Side-chain substitutions in a nanobody against a Mucorales adaptor protein

A binder at this site faces a mixed surface, where helix and strand present hydrocarbon side chains alongside hydroxyls, amides and charges. Covering a nonpolar group releases water favorably, while covering a polar one has a cost unless the binder supplies a partner. The target is late endosomal/lysosomal adaptor and MAPK and MTOR activator 5 from Mucorales, and the binder is a nanobody. Every structure and outcome here is computed by a predictive model, and nothing is measured at the bench.

Target sequence, possibly one domain of the protein: METELNTTLDNIAGKDGVKGVLIADTAGLCLGSRGIASPESAPFITSVASASRSLQQEPSETDPTITIDYGNSKVIIRNHTGFALAVYF

Starting nanobody: QVQLVESGGGLVQPGGSLRLSCAASGFSFSFYSMTWVRQAPGKGPEWIADILDGGTIYRDDSTKGRFTISRDNAKNTLYLQMTSLKPEDTALYYCTADVGSEPGGFENADYRGPGTQVTVSS

Folding the sequences together gives this model.
């Protein structure tokens, strides 16, 4: 688990344009991070991911992907079972 | 140690069916986009289909009606169901895994399996 998670974080962090990555559990705990992603952001990442699911109109739809575009940078947040993934560009 | 191990290939008659599996270990499978690729002897690799980490599927039009990609994240396994097989489907079939993949971008994938041979012959 931990080794597999670290390998995944390293692979994501190594992709072109990625400046940071963070994985947070449903309680807002940072499970791991790389680059400019601050572990202290985990509760906010969890909250955004949770809120996005609450906007869902169809209960059978896949969980949403959230893009927050700041112009010169962006954060993409993806829902997974049991945690949220945030990738910073 | 990361592994992708394909299985389910073999010799089959035209019109037959096969289900290929790609068993993954050593990485967090659910975060990866998975891809099936095939390569016939003496030819370049040919993209078949992607299934993204969110479940979205992209498929090559030439096999769309006959080949179905799926994944089971609980079993860390990717599948390719092939039906109505033709001699032109004879190839080595392999899977790739990549975080943040674009459709059809398999050549730069993080991981690639050794493949399983599919031979369609009378």
């Amino acid at each position: 688990m931990e080794t597999e998670l670290n390998t995944t974080l390293d692979n994501i962090a190594g992709k072109d344009g990625v400046k940071g990555v963070l994985i947070a559990d449903t309680a807002g705990l940072c499970l791991g991070s790389r680059g400019i992603a601050s572990p202290e952001s985990a509760p906010f990442i969890t909250s955004v991911a949770s809120a996005s699911r609450s906007l869902q109109q169809e209960p059978s739809e896949t969980d949403p992907t959230i893009t927050i575009d700041y112009g010169n940078s962006k954060v993409i947040i993806r829902n997974h079972t049991g945690f949220a993934l945030a990738v910073y560009f | 140690q990361v592994q992708l191990v394909e299985s389910g290939g073999g010799l089959v008659q035209p019109g037959g069916s096969l289900r290929l599996s790609c068993a993954a270990s050593g990485f967090s499978f659910s975060f990866y986009s998975m891809t099936w690729v095939r390569q016939a002897p003496g030819k370049g690799p040919e993209w078949i289909a992607d299934i993204l980490d969110g479940g979205t599927i992209y498929r090559d039009d030439s096999t769309k009606g006959r080949f179905t990609i799926s994944r089971d994240n609980a079993k860390n396994t990717l599948y390719l169901q092939m039906t109505s097989l033709k001699p032109e489907d004879t190839a080595l079939y392999y899977c790739t895994a990549d975080v943040g993949s674009e459709p059809g971008g398999f050549e730069n994938a993080d991981y690639r399996g050794p493949g399983t041979q599919v031979t369609v012959s009378s």

Residues are numbered sequentially along each chain, without an antibody numbering scheme. Each trial is compared with the parent, meaning the best design so far.

1. Y32S replaces a tyrosine in the binder's CDR1 loop that lies against target T8 and hydrogen bonds to T8 and N11. Predicted affinity decreases, and the parent is kept. The variant has no reliable modelled position on the target, but serine is probably too short to reach the tyrosine's partners.

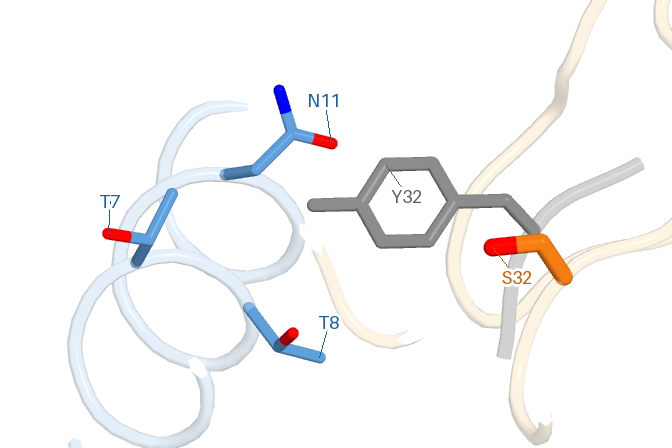
Y32S, with the old side chain in gray, the new one in orange, and target T7, T8 and N11 in blue. Throughout, dashed lines are the polar contacts of just the one model drawn; a bond that most other predictions lack is treated as absent in the text.

2. V99N puts an amide in CDR3, where valine touches target N11, I12 and K15. Predicted affinity is about the same, so valine stays. Asparagine keeps the I12 contact and hydrogen bonds to N11 and K15, and the backbone of binder G26 gains a hydrogen bond to target E4. Binder D110 and Y111 lose contacts with N11, however, so gains and losses may cancel.

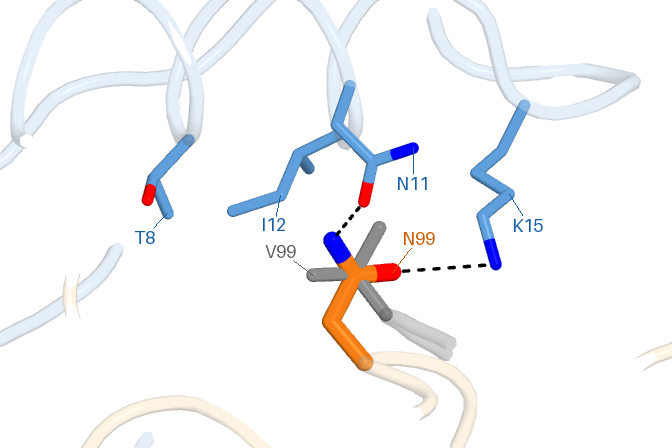
V99N beside target T8, N11, I12 and K15.

3. D98G removes a CDR3 carboxylate that forms a salt bridge with target K15. The substitution decreases predicted affinity and is dropped. The resulting complex is uncertain. Loss of the charge pair is the likely cause, though glycine may also loosen the loop.

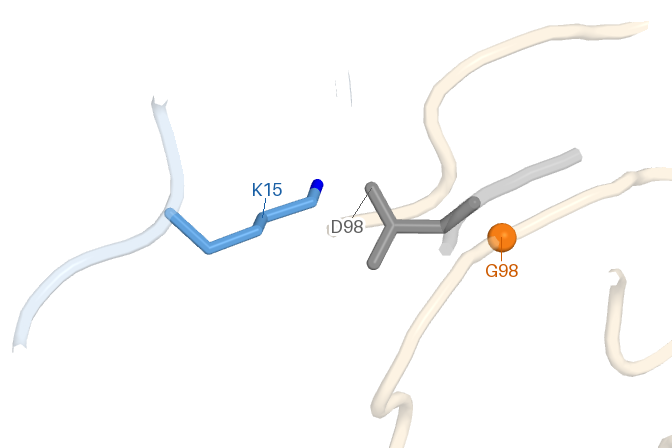
D98G with target K15.

4. S30D adds a negative charge in CDR1, where serine only grazes target H80. Predicted affinity holds steady, and the parent stands. Aspartate makes equally scant contact with H80, suggesting that this position contributes little to the interface.

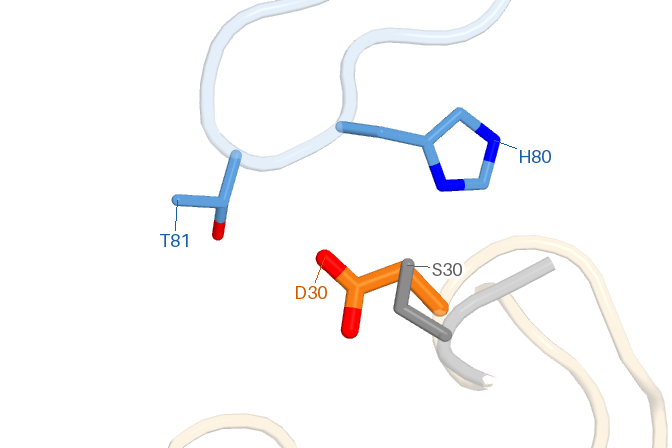
S30D near target H80 and T81.

5. V99F exchanges the valine resting on target N11, I12 and K15 for an aromatic ring. Predicted affinity increases, and this variant becomes the parent. F99 contacts I12 and K15, extends to the strand residues R78, L85 and V87, and makes a backbone hydrogen bond to K15. At target N11, binder D110 trades packing for a hydrogen bond, while binder Y111 loses its own. The benefit probably comes from covering nonpolar surface beyond valine's reach.

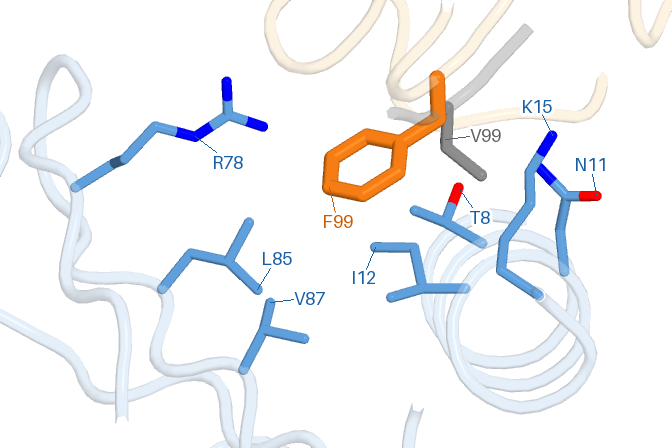
V99F among target N11, I12, K15, R78, L85 and V87.

6. Y32L places leucine where the parent's tyrosine leans on target T8 and hydrogen bonds to N11. A large decrease in predicted affinity follows, so tyrosine remains. The new contacts cannot be trusted, but leucine has no hydroxyl to offer N11, and hydrophobic bulk alone seems insufficient.

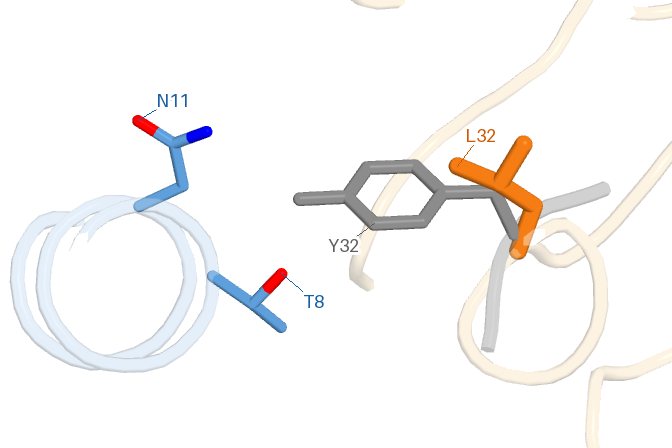
Y32L with target T8 and N11.

7. Y32H swaps the same tyrosine, with its contacts to target T8 and N11, for a smaller polar ring. Predicted affinity decreases sharply, and the parent is retained. No dependable arrangement emerges. Histidine can form hydrogen bonds but has a shorter reach, so the serine, leucine and histidine variants together suggest a need for tyrosine's full length and terminal hydroxyl.

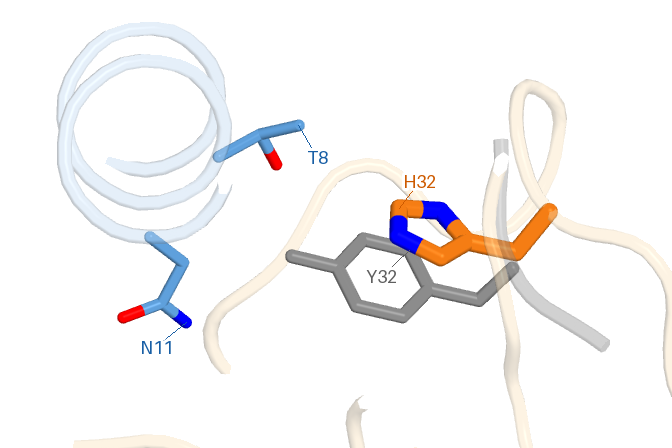
Y32H beside target T8 and N11.

8. F31T alters a CDR1 phenylalanine that sits against target T8, I23 and H80. Predicted affinity decreases greatly, and threonine is discarded. The binder's placement is unresolved. A small, partly polar side chain probably covers too little of this patch.

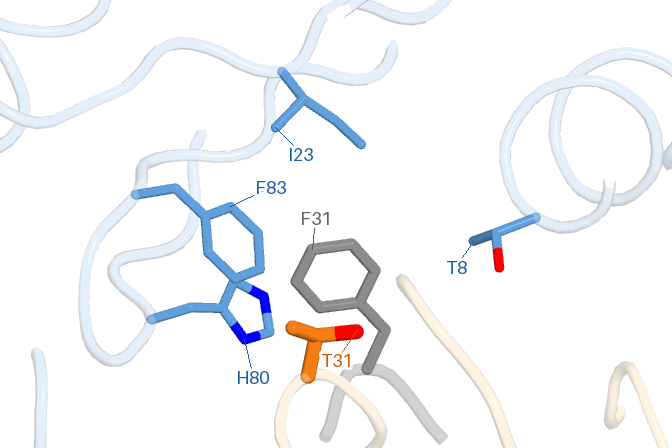
F31T near target T8, I23, H80 and F83.

9. F99H changes the CDR3 ring that contacts target I12, K15, R78, L85 and V87. The result is a steep decrease in predicted affinity, so F99 stays. The complex is poorly defined, but the smaller, more polar imidazole is presumably a weaker match for the aliphatic residues that phenylalanine covers.

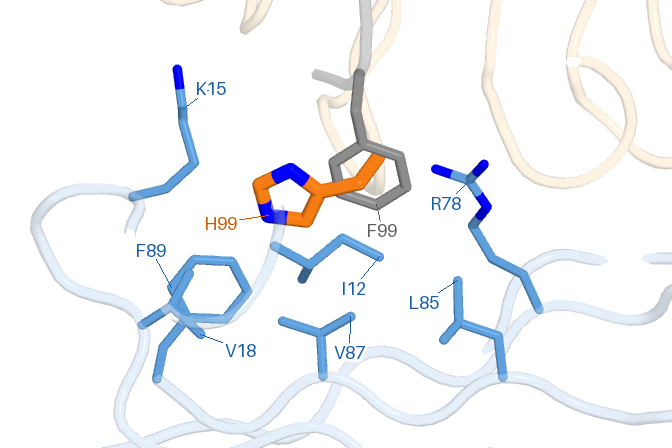
F99H among target I12, K15, V18, R78, L85, V87 and F89.

10. F99D substitutes a carboxylate for that ring, whose target neighbors include the basic K15 and R78 as well as I12, L85 and V87. Predicted affinity decreases markedly, leaving the parent in place. With no credible structure, there is no evidence of new salt bridges. Asparagine matches valine here, so polarity alone is an unlikely explanation. Losing the ring's broad contact, and perhaps burying a charge, fits better.

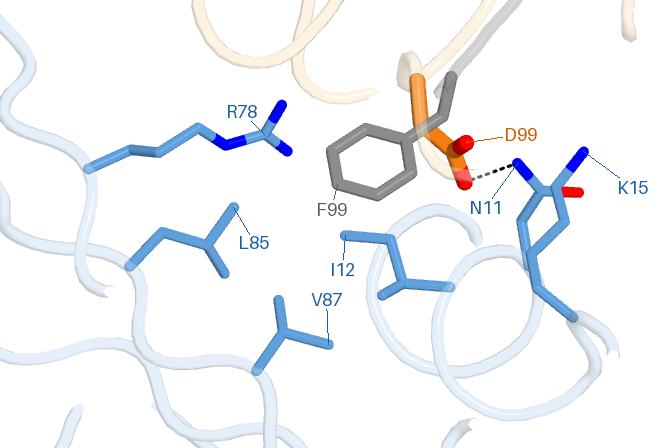
F99D with target N11, I12, K15, R78, L85 and V87.

11. G26Y adds a large side chain at a CDR1 glycine that just brushes target E4 and T7. There is no appreciable change in predicted affinity, and glycine is kept. Tyrosine remains at the fringe of the same residues, so its extra surface apparently goes unused.

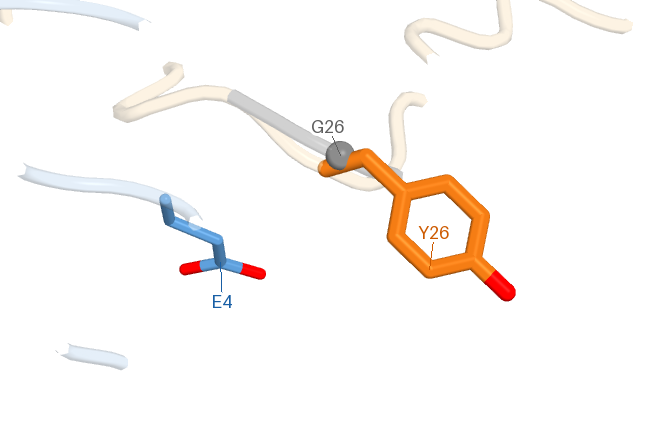
G26Y near target E4.

12. F27R introduces a positive charge at a CDR1 phenylalanine that has only marginal contact with target E4 and T8. Predicted affinity decreases strongly, and the parent carries on. The variant cannot be placed with confidence, and the old contacts do not explain the loss. F27 may support the shape of the loop from within the nanobody.

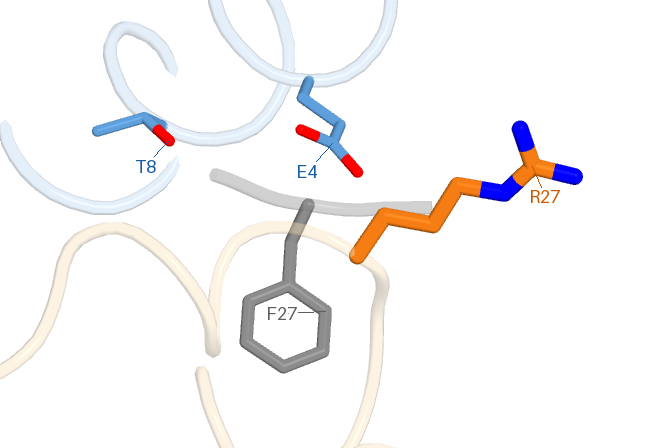
F27R beside target E4 and T8.

13. Y111M replaces a CDR3 tyrosine that, in this parent, hardly meets target T7 and N11. Predicted affinity shows a large decrease, so methionine is set aside. The modelled geometry is unreliable, and such light contacts cannot account for the result. One possibility is that the ring braces CDR3.

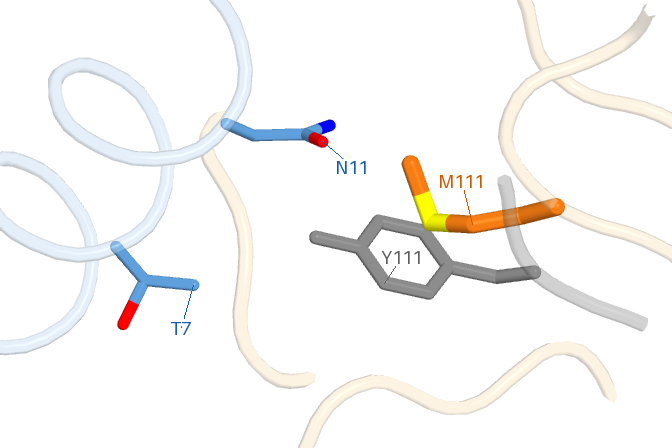
Y111M with target T7 and N11.

14. F31I puts a branched aliphatic side chain in place of the ring touching target T8, I23 and H80. Predicted affinity increases greatly, and I31 joins F99 in the parent. Isoleucine keeps T8 and H80 and contacts F83 instead of I23. Threonine is similarly branched yet fares poorly, so the advantage probably combines compact shape with a wholly nonpolar surface. The modest shift in contacts does not fully explain so large a gain.

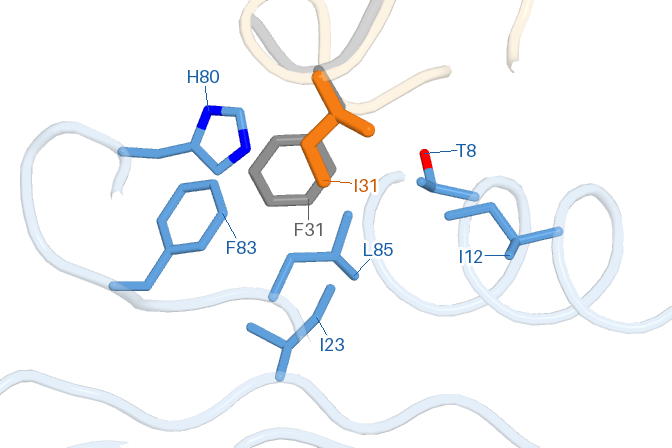
F31I among target T8, I12, I23, H80, F83 and L85.

15. S28I replaces a CDR1 serine that rests against target T8 and makes both side-chain and backbone hydrogen bonds with it. An increase in predicted affinity makes this variant the parent. I28 retains the backbone bond and packs against target L5, T8 and F83, while binder I31 and Y32 lose their packing with T8. The added hydrophobic contact appears to outweigh these losses and that of the hydroxyl.

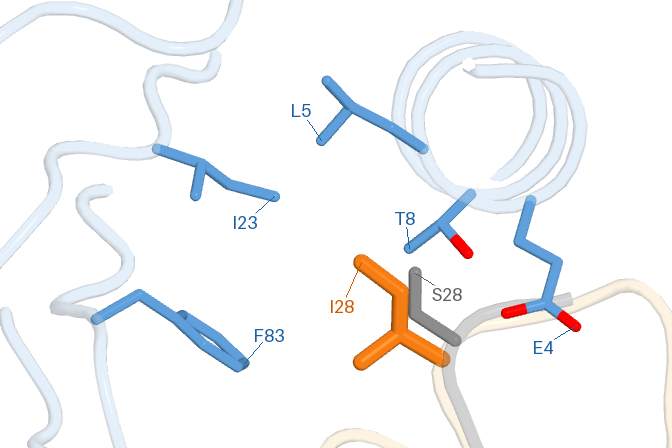
S28I near target E4, L5, T8, I23 and F83.

16. I28N exchanges that isoleucine, lodged against target L5, T8 and F83, for an amide of similar size. Predicted affinity decreases steeply, and I28 is retained. The variant's contacts are uncertain, but asparagine probably supplies neither isoleucine's nonpolar surface nor serine's compact hydrogen-bonding fit.

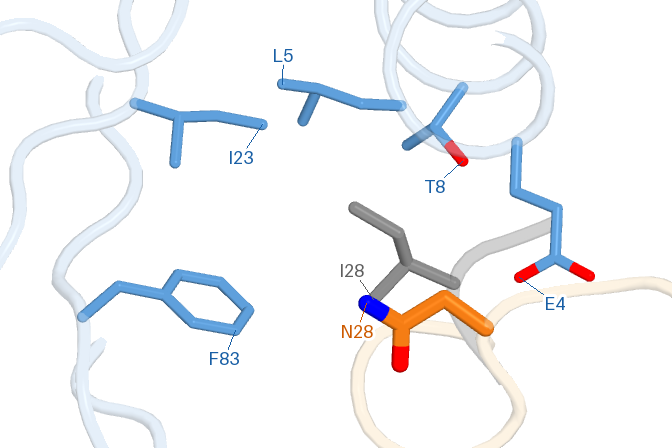
I28N with target E4, L5, T8, I23 and F83.

The best design overall carries S28I, F31I and V99F. Its predicted affinity is far higher than that of the starting nanobody, and its interface is modelled with confidence.

Final nanobody: QVQLVESGGGLVQPGGSLRLSCAASGFIFSIYSMTWVRQAPGKGPEWIADILDGGTIYRDDSTKGRFTISRDNAKNTLYLQMTSLKPEDTALYYCTADFGSEPGGFENADYRGPGTQVTVSS

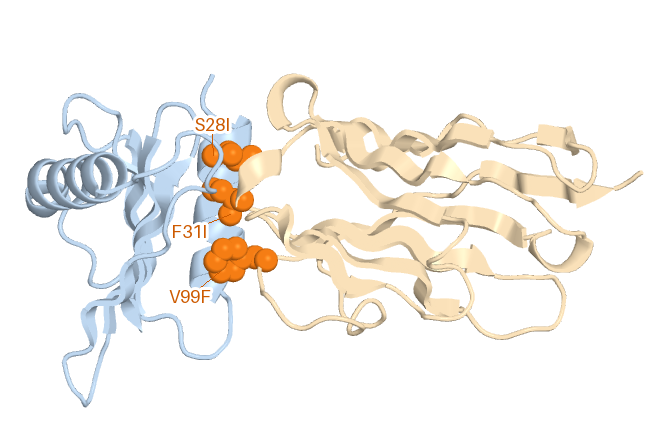
The whole final complex, with the target in pale blue, the binder in pale orange, and side chains that differ from the start as orange spheres.

For this target, the predictions favor well-fitted nonpolar side chains at binder positions 28, 31 and 99. In the final complex, I28 meets target L5, T8 and F83, I31 meets H80, F83 and L85, and F99 meets I12, K15 and L85. Shape appears to matter, since isoleucine outranks phenylalanine at 31, whereas phenylalanine outranks valine at 99.

Polar contacts complete the modelled interface. Binder Y32 hydrogen bonds to target N11, binder D98 and D110 pair with target K15, and binder D53 pairs with target R78, although D53 and D110 are not varied here. The predictions favor keeping Y32 and D98, along with F27 and Y111 despite their slight contact. They give no reward for tyrosine at 26 or aspartate at 30, and they argue against trading I28, I31 or F99 for polar or charged residues.